# Designing a minibinder against CcmH

The target is CcmH, a cytochrome c-type biogenesis protein from Gammaproteobacteria, possibly represented here by a single domain.

Target sequence: GSHMAIDTYEFASDAERERFRNLTQELRCPKCQNQDIADSNAPIAADLRKQIYGQLQQGKSDGEIVDYMVARYGDFVRYKPPVN

The starting design is a 93-residue minibinder: NEILKRNMYALHDLVKEVAEELGMKSEVPFLIFGNLWDLSQDEEIGEAIFSREPEEIVSKEELKEIIKKAAKEHSRPEDIAEAIVEAIWEKAQ

Predicted complex (target, then binder):
Amino acid sequence: GSHMAIDTYEFASDAERERFRNLTQELRCPKCQNQDIADSNAPIAADLRKQIYGQLQQGKSDGEIVDYMVARYGDFVRYKPPVN
Amino acid sequence: NEILKRNMYALHDLVKEVAEELGMKSEVPFLIFGNLWDLSQDEEIGEAIFSREPEEIVSKEELKEIIKKAAKEHSRPEDIAEAIVEAIWEKAQ
């Protein structure tokens, strides 16, 4: 189902797993009919999820991770803009 | 593999910068990344275009002309992005 790619990663806590889920659901896959990258089986989506996981393991905040993705891929990578 | 991926990202950064300077919406730079990524998945094409640094393939001035032409000839963001990447690939050959 939609959670298979997330379930291949190990997390120190359910809170970190939920952060990963939320982050990958917030970002758009360019090759998957505008799906989020959590739900996409496309190789590019898997690559993006791996980048997010790596940054989580480095202790980056959600804001830092999203800022990186926007700087790297442009604002359109976001499907749900942040609310401050 | 790592060099090719690094250069693909560097090329995308350059194209995105120029596109944004020309006032393009963020959808086109995003779609350009998807098109460049697709090229990188083909071993021969990826090696041919991404084994070199972006500045060896195309200058900012050439990119401005490529982007302006694509935007003039096409209206859909998907078509614009594809035309830009095709023109860059032609430069790499």

The target's site combines loop residues, including Arg28, Pro30 and Lys31, with helical surfaces around Ile44 and Tyr73. All structures and outcomes here come from a prediction model, and real binding may differ.

Each mutant is made from, and compared with, the working design, the best so far. Mutations always refer to the binder.

## The faces of helices 1 and 2

Problem: Binder Glu27 rests against target Phe76, while binder Phe30 nestles among target Arg28, Cys29, Pro30, Tyr73, Phe76 and Val77. What does Glu27Arg/Phe30Asp do?

Solution: It underperforms in silico and cannot be placed reliably on the target. A carboxylate probably suits this largely nonpolar pocket poorly, though either mutation could be responsible.

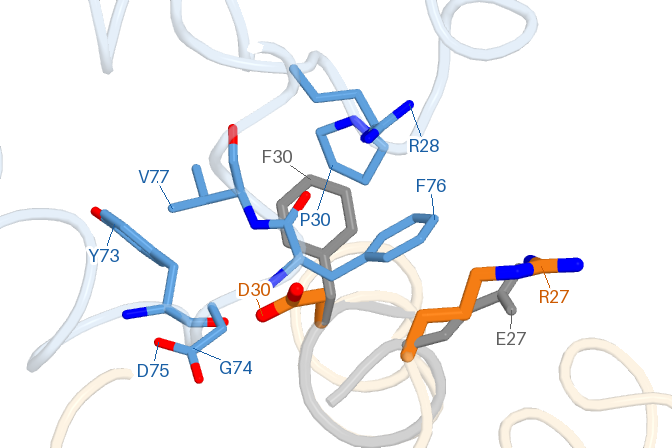
Phe30Asp/Glu27Arg, overlaid on the working design's pose near target Arg28, Tyr73 and Phe76, with old side chains gray, new ones orange and target residues blue. These views use one predicted model apiece and draw its polar contacts as dashes; a bond that most other predictions lack is treated as absent in the text.

Problem: Binder Tyr9 hydrogen-bonds to target Gln51 and touches Arg72 and Tyr73. Binder Ser26 bonds to the backbone of target Phe76, which binder Glu27 also contacts. How does Tyr9Trp/Ser26Lys/Glu27Phe fare?

Solution: The calculation disfavors it and finds no dependable binding mode. Larger side chains may disrupt the fit, but their effects cannot be separated.

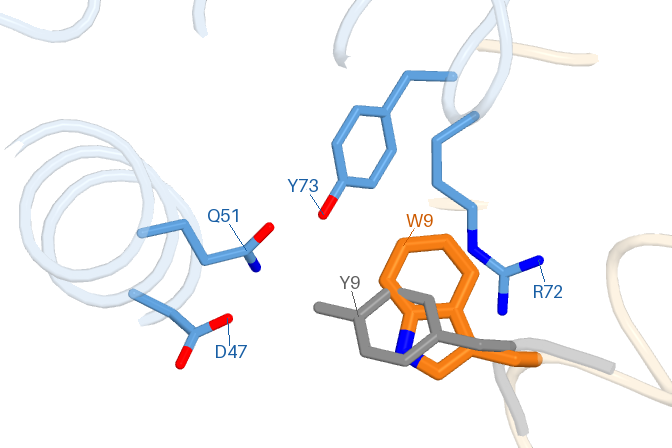
Tyr9Trp with target Asp47, Gln51, Arg72 and Tyr73.

Problem: Binder Met8 has no lasting target contact, and binder Asp38 forms a salt bridge with target Lys31. What follows from Met8Val/Asp38Thr?

Solution: The pair is predicted to be neutral and is not kept. Val8 makes no steady contact, and Thr38 only grazes Lys31. New contacts from binder His12, Lys16 and Leu31 may offset the lost bridge.

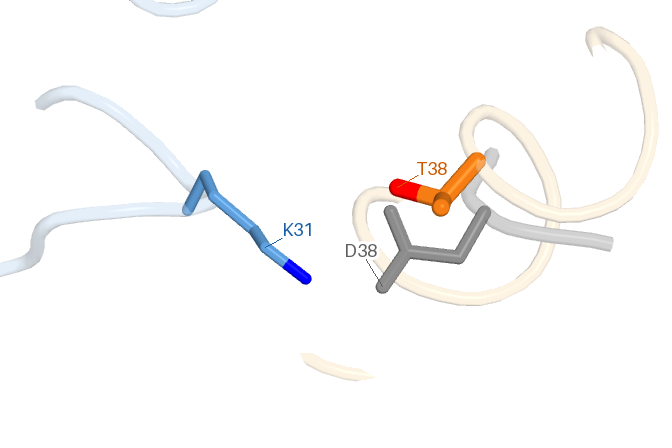
Asp38Thr with target Lys31.

Problem: Binder Ser26 hydrogen-bonds to the target backbone at Phe76. What is the effect of Ser26Trp alone?

Solution: This mutant is less likely to bind, by the model, and its placement is uncertain. A rigid indole may be too bulky so near the target backbone.

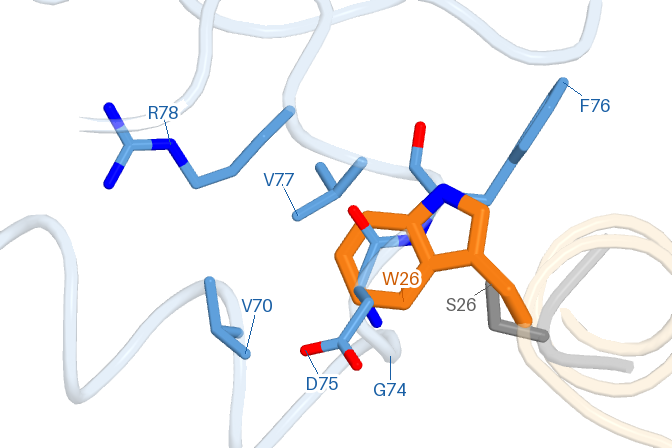
Ser26Trp, overlaid on the working design's pose near target Gly74, Asp75 and Phe76.

Problem: Binder Ser26 has that same backbone bond, and binder Phe33 lies against target Ile44 and Tyr73. How does Ser26Glu/Phe33Trp compare?

Solution: It comes out level in the prediction and is set aside. Trp33 additionally reaches target Pro30 and Leu48. Glu26 touches Phe76 but loses the bond and approaches the like-charged target Asp75, so gains and losses may cancel.

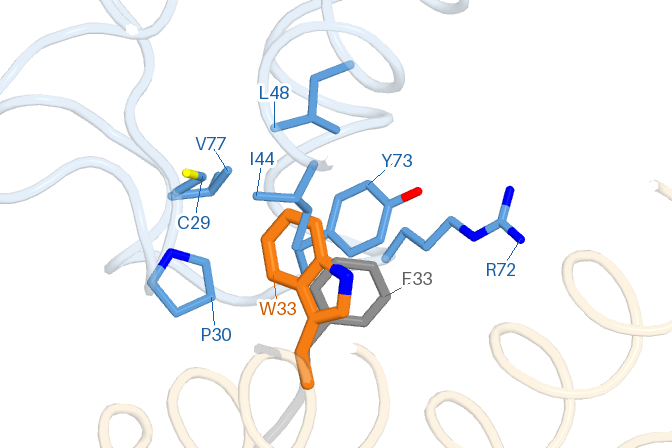
Phe33Trp with target Pro30, Ile44, Leu48 and Tyr73.

## Helix 1 and the pocket beside Pro30

Problem: Binder Lys5, on helix 1, makes no steady target contact. What does the charge reversal Lys5Glu do?

Solution: It outperforms in silico and becomes the working design. Glu5 forms no stable interaction with the target either, so the contacts leave the gain unexplained.

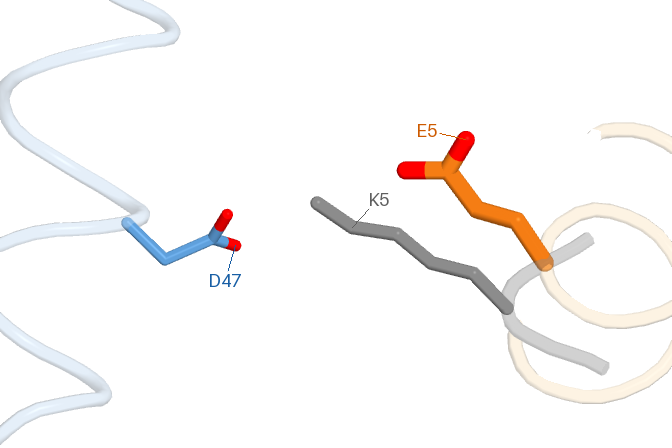
Lys5Glu with target Asp47.

Problem: Binder Lys16 only brushes target Ala71, and binder Phe30 fills the pocket beside target Pro30. How does Lys16Arg/Phe30Tyr fare?

Solution: The calculation favors it, and both mutations are carried forward. Arg16 hydrogen-bonds to the Ala71 backbone. Tyr30 keeps most of the ring contacts and bonds to the backbone of target Arg28, while binder Ser26 now touches target Gly74. Either new bond could help.

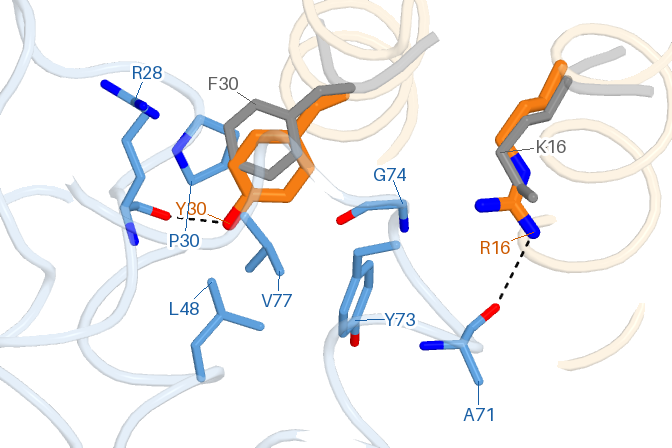
Phe30Tyr/Lys16Arg with target Arg28, Pro30, Ala71 and Tyr73.

Problem: Binder Leu4 has no persistent contact with the target. What happens with Leu4Lys?

Solution: The change is predicted to be neutral and is not adopted. Lys4 also stays clear of the target, which probably explains the indifference.

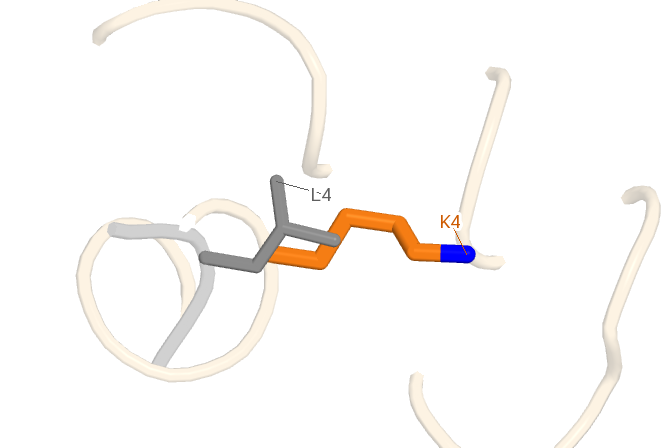
Leu4Lys, with no target residue near enough to draw.

Problem: Binder Arg16 bonds to the backbone of target Ala71, and binder Ile32 has no steady contact. Binder Trp37 covers target Pro43, Ile44 and Asp47, hydrogen-bonding to the last. What does Arg16Lys/Ile32Val/Trp37Tyr do?

Solution: It comes out ahead in the prediction and is the new working design. Lys16 keeps the bond and leans on target Arg72 and Tyr73, Val32 remains uninvolved, and Tyr37 covers the same patch without the Asp47 bond. Binder His12 gains contact with Tyr73 and binder Asp13 bridges to Arg72, which binder Tyr9 releases. Helix 1 may sit better, but no single mutation can be credited.

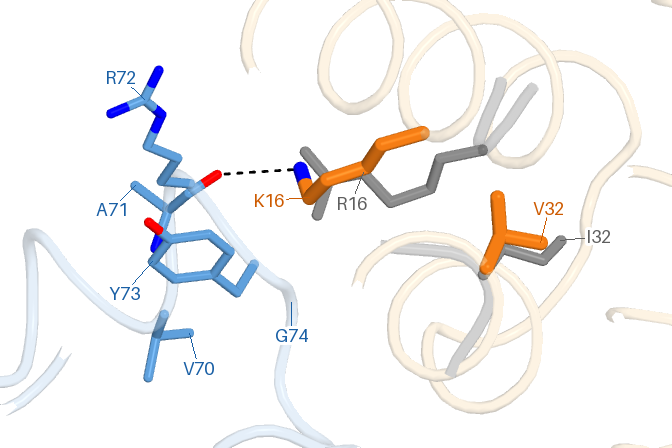
Arg16Lys/Ile32Val with target Ala71, Arg72 and Tyr73.

Problem: Binder Tyr30 occupies the pocket and hydrogen-bonds to the backbone of target Arg28. What does the reversion Tyr30Phe do?

Solution: It is predicted to be deleterious, so tyrosine stays. Phe30 makes similar contacts and adds target Cys29, but cannot form the bond. Although binder His12 gains a bond to the target Arg72 backbone, the comparison suggests that the hydroxyl matters.

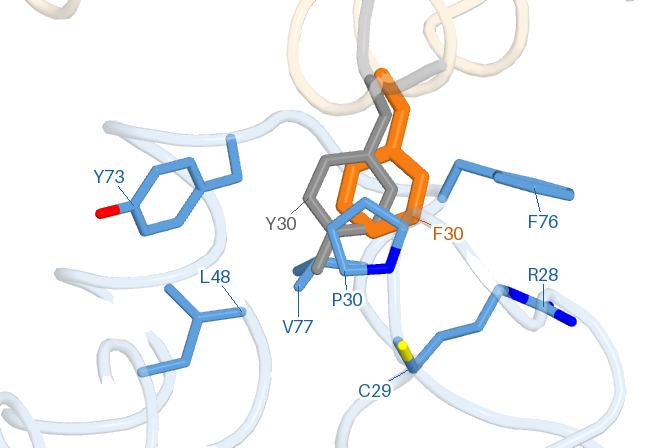
Tyr30Phe with target Arg28, Cys29, Pro30 and Tyr73.

## The charged rim and aromatic center

Problem: Binder Glu27 lies against the ring of target Phe76. How does Glu27Lys fare?

Solution: It falls far behind in the prediction. Lys27 still touches Phe76, and binder His12 and Tyr37 even gain bonds to the target backbone, so contacts do not explain the drop. A positive charge may be unwelcome near target Arg28.

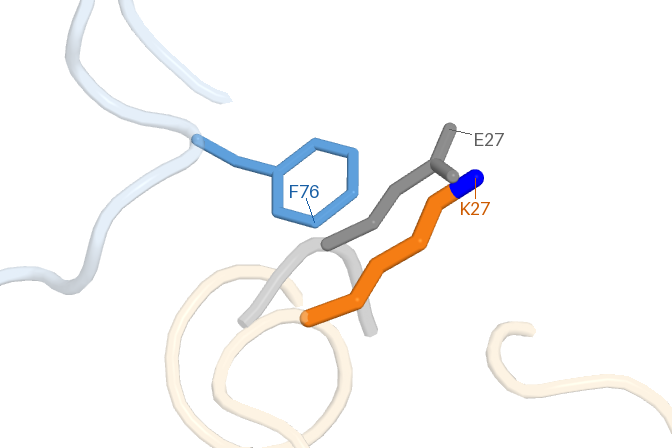
Glu27Lys with target Phe76.

Problem: Binder Asp13 and Asp38 form salt bridges with target Arg72 and Lys31, respectively. What is the effect of Asp13Glu/Asp38Asn?

Solution: The calculation strongly disfavors it. Glu13 loses steady contact, Asn38 touches Lys31 without a bridge, and binder Lys16 leaves target Tyr73. Since an earlier mutant tolerated Thr38, position 13 is the likelier cause, though it is not isolated.

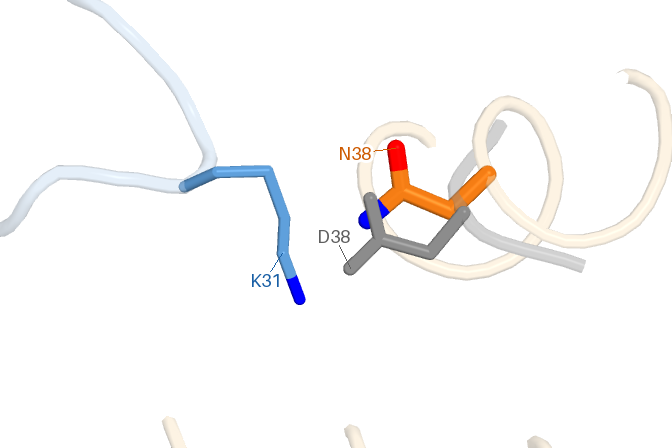
Asp38Asn with target Lys31.

Problem: Binder His12 touches target Tyr73, binder Glu27 touches target Phe76, and binder Tyr30 bonds to the target Arg28 backbone. What does His12Phe/Glu27Arg/Tyr30Trp do?

Solution: It underperforms badly in silico. Phe12 and Arg27 keep their neighbors, while Trp30 reaches target Leu48 but lacks the bond. Binder Tyr9 trades its bond to target Asp47 for one to Tyr73, and binder Lys16 slips off target Arg72 and Tyr73. The missing hydroxyl and the positive charge at 27 are both plausible causes.

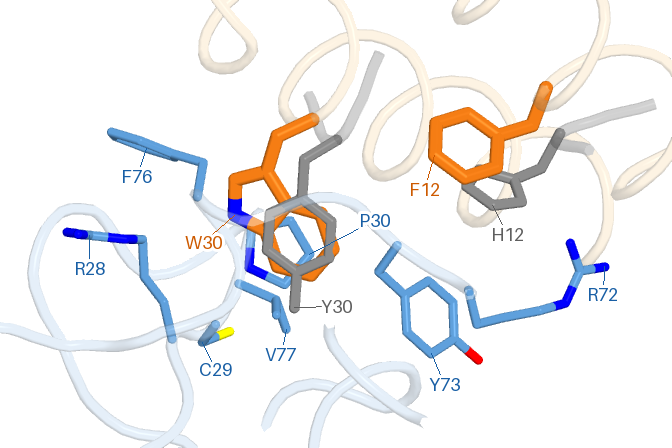
Tyr30Trp/His12Phe with target Arg28, Pro30, Arg72 and Tyr73.

Problem: Along helix 2, binder Glu27 meets target Phe76, binder Tyr30 fills the pocket, and binder Asp38 pairs with target Lys31. How does Glu27Ser/Tyr30Gln/Asp38Asn compare?

Solution: It is far less likely to bind, by the model, which settles on no trustworthy arrangement. Removing the central ring and two negative charges together probably strips away too much.

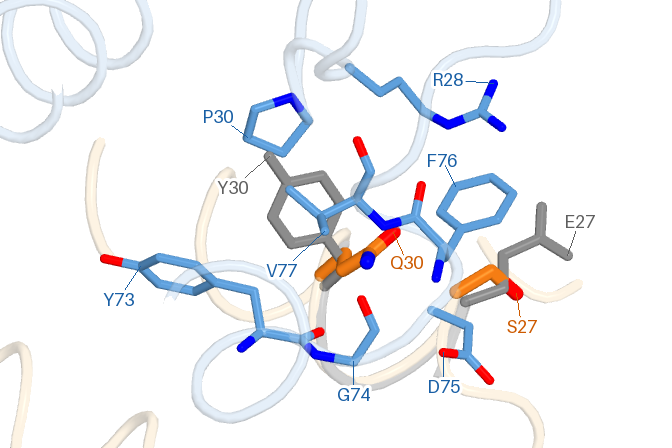
Tyr30Gln/Glu27Ser, overlaid on the working design's pose near target Arg28, Tyr73 and Phe76.

## The surface around Ile44 and Asp47

Problem: Binder Phe33 sits against target Ile44, Leu48 and Tyr73, and binder Glu27 against target Phe76. What follows from Glu27Tyr/Phe33Tyr?

Solution: The pair is predicted to be highly deleterious, with no reliable docked structure. Losing Glu27 could be responsible, as could adding a hydroxyl to a nonpolar patch.

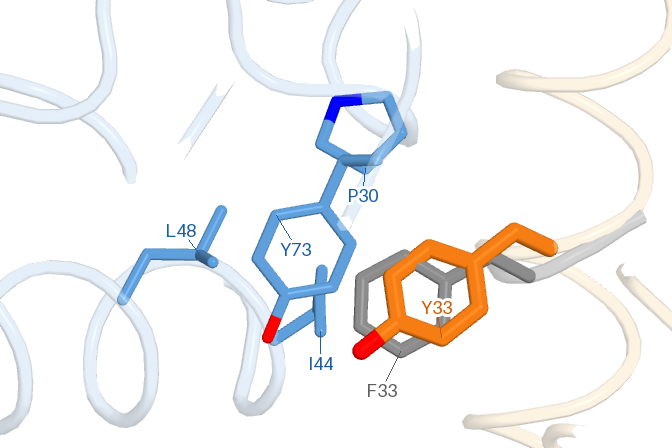
Phe33Tyr with target Pro30, Ile44, Leu48 and Tyr73.

Problem: Binder Phe33 holds that same patch, and binder Tyr37 covers target Pro43, Ile44 and Asp47. How does Phe33Tyr/Tyr37Lys fare?

Solution: It trails by a wide margin in the prediction. Lys37 keeps the old neighbors. Tyr33 leaves Leu48 and hydrogen-bonds to Asp47 and target Gln51, while binder Tyr9 loses Gln51 and target Tyr73. The new hydroxyl may displace Tyr9, and lysine may cover the patch less well than a ring.

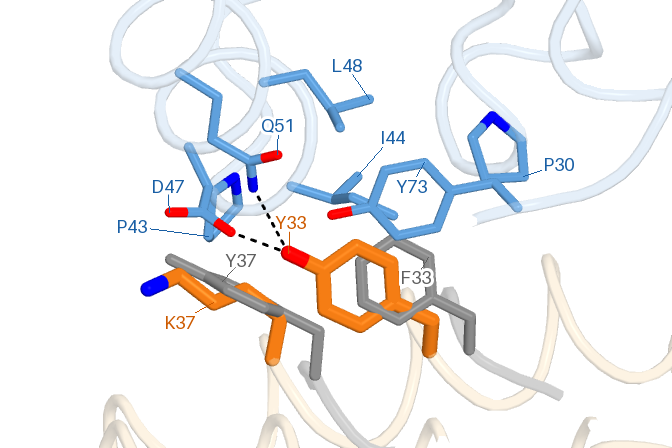
Phe33Tyr/Tyr37Lys with target Pro43, Ile44, Asp47 and Gln51.

Problem: In the working design, binder Glu5 now lies near the like-charged target Asp47, and binder Asn35 hydrogen-bonds to target Lys31. What does Glu5Lys/Asn35Lys do?

Solution: It outperforms in silico and becomes the working design. Lys5 forms a salt bridge with Asp47, while Lys35 has no steady contact. Replacing repulsion with attraction may help, but the opposite change at 5 was favored earlier, so any benefit would depend on context, and Lys35 may contribute.

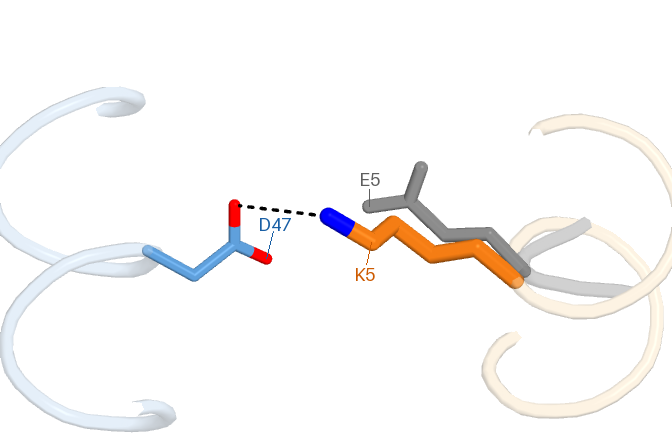
Glu5Lys with target Asp47.

## Around Arg72 and Tyr73

Problem: Binder His12 touches target Arg72 and Tyr73, and binder Asp13 bridges to Arg72. On helix 5, binder Glu78 hydrogen-bonds to target Gln33. How does His12Phe/Asp13Val/Glu78Asp compare?

Solution: The calculation disfavors it heavily. Phe12 retains only Tyr73, Val13 loses steady contact, and the shorter Asp78 scarcely reaches Gln33. Binder Tyr9 and Lys16 also lose their bonds to target Gln51 and Ala71, suggesting that helix 1's polar network has loosened.

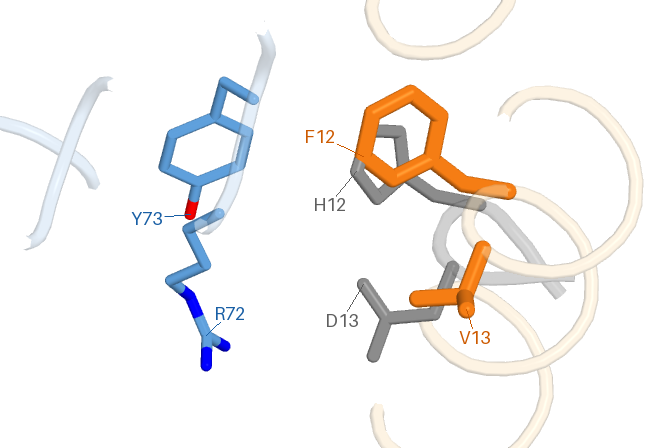
His12Phe/Asp13Val with target Arg72 and Tyr73.

Problem: Binder Lys16 bonds to the backbone of target Ala71 and rests on Arg72 and Tyr73, while binder Glu27 touches target Phe76. What does Lys16Leu/Glu27Asp do?

Solution: It is much less likely to bind, by the model. Leu16 cannot make the bond and only skims the target, and binder Tyr9, His12 and Ser26 lose contacts too. Asp27 keeps Phe76 and gains a salt bridge with target Arg28, evidently without compensating. Either mutation could be the cause.

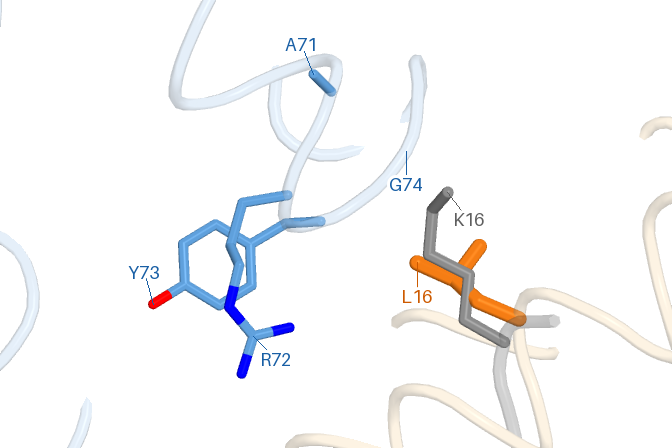
Lys16Leu with target Ala71, Arg72, Tyr73 and Gly74.

## What the target wants

The best design overall is the one produced by Glu5Lys/Asn35Lys: NEILKRNMYALHDLVKEVAEELGMKSEVPYLVFGKLYDLSQDEEIGEAIFSREPEEIVSKEELKEIIKKAAKEHSRPEDIAEAIVEAIWEKAQ

It differs from the start by Phe30Tyr/Ile32Val/Asn35Lys/Trp37Tyr and comes out far ahead in the prediction, with a confidently modelled interface.

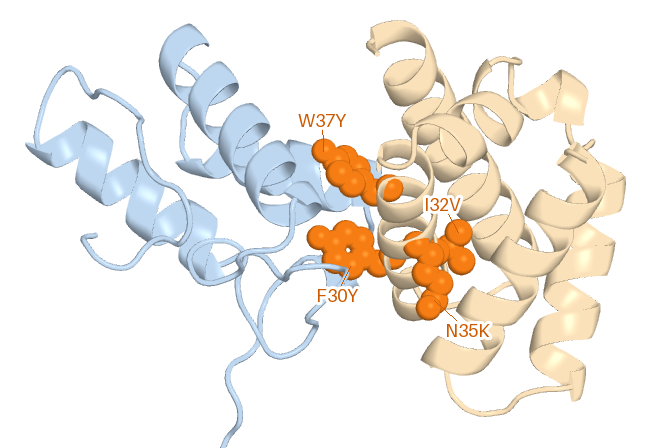
The final complex, with the target pale blue, the binder pale orange and side chains that differ from the start as orange spheres.

The predictions favor an aromatic stripe along binder helix 2: Tyr30 in the pocket, bonding to the target Arg28 backbone, Phe33 against target Ile44 and Leu48, and a ring at 37 over target Pro43. Beside target Phe76, they favor a small Ser26 and Glu27, which no mutant replaces without a predicted loss.

On binder helix 1, they favor Tyr9 bonding to target Asp47 and Gln51, His12 and Asp13 against target Arg72, and a long, basic hydrogen-bond donor at 16 for the target Ala71 backbone. Binder Lys5, Asp38 and Glu78 add peripheral polar contacts, though their individual value is less certain.

The clearest things to avoid, by the model, are lysine at 27, tryptophan at 26 and loss of the hydroxyl at 30, each tested alone. Mutants that replace Asp13 or put tyrosine at 33 are also disfavored, but only ever appear alongside other changes.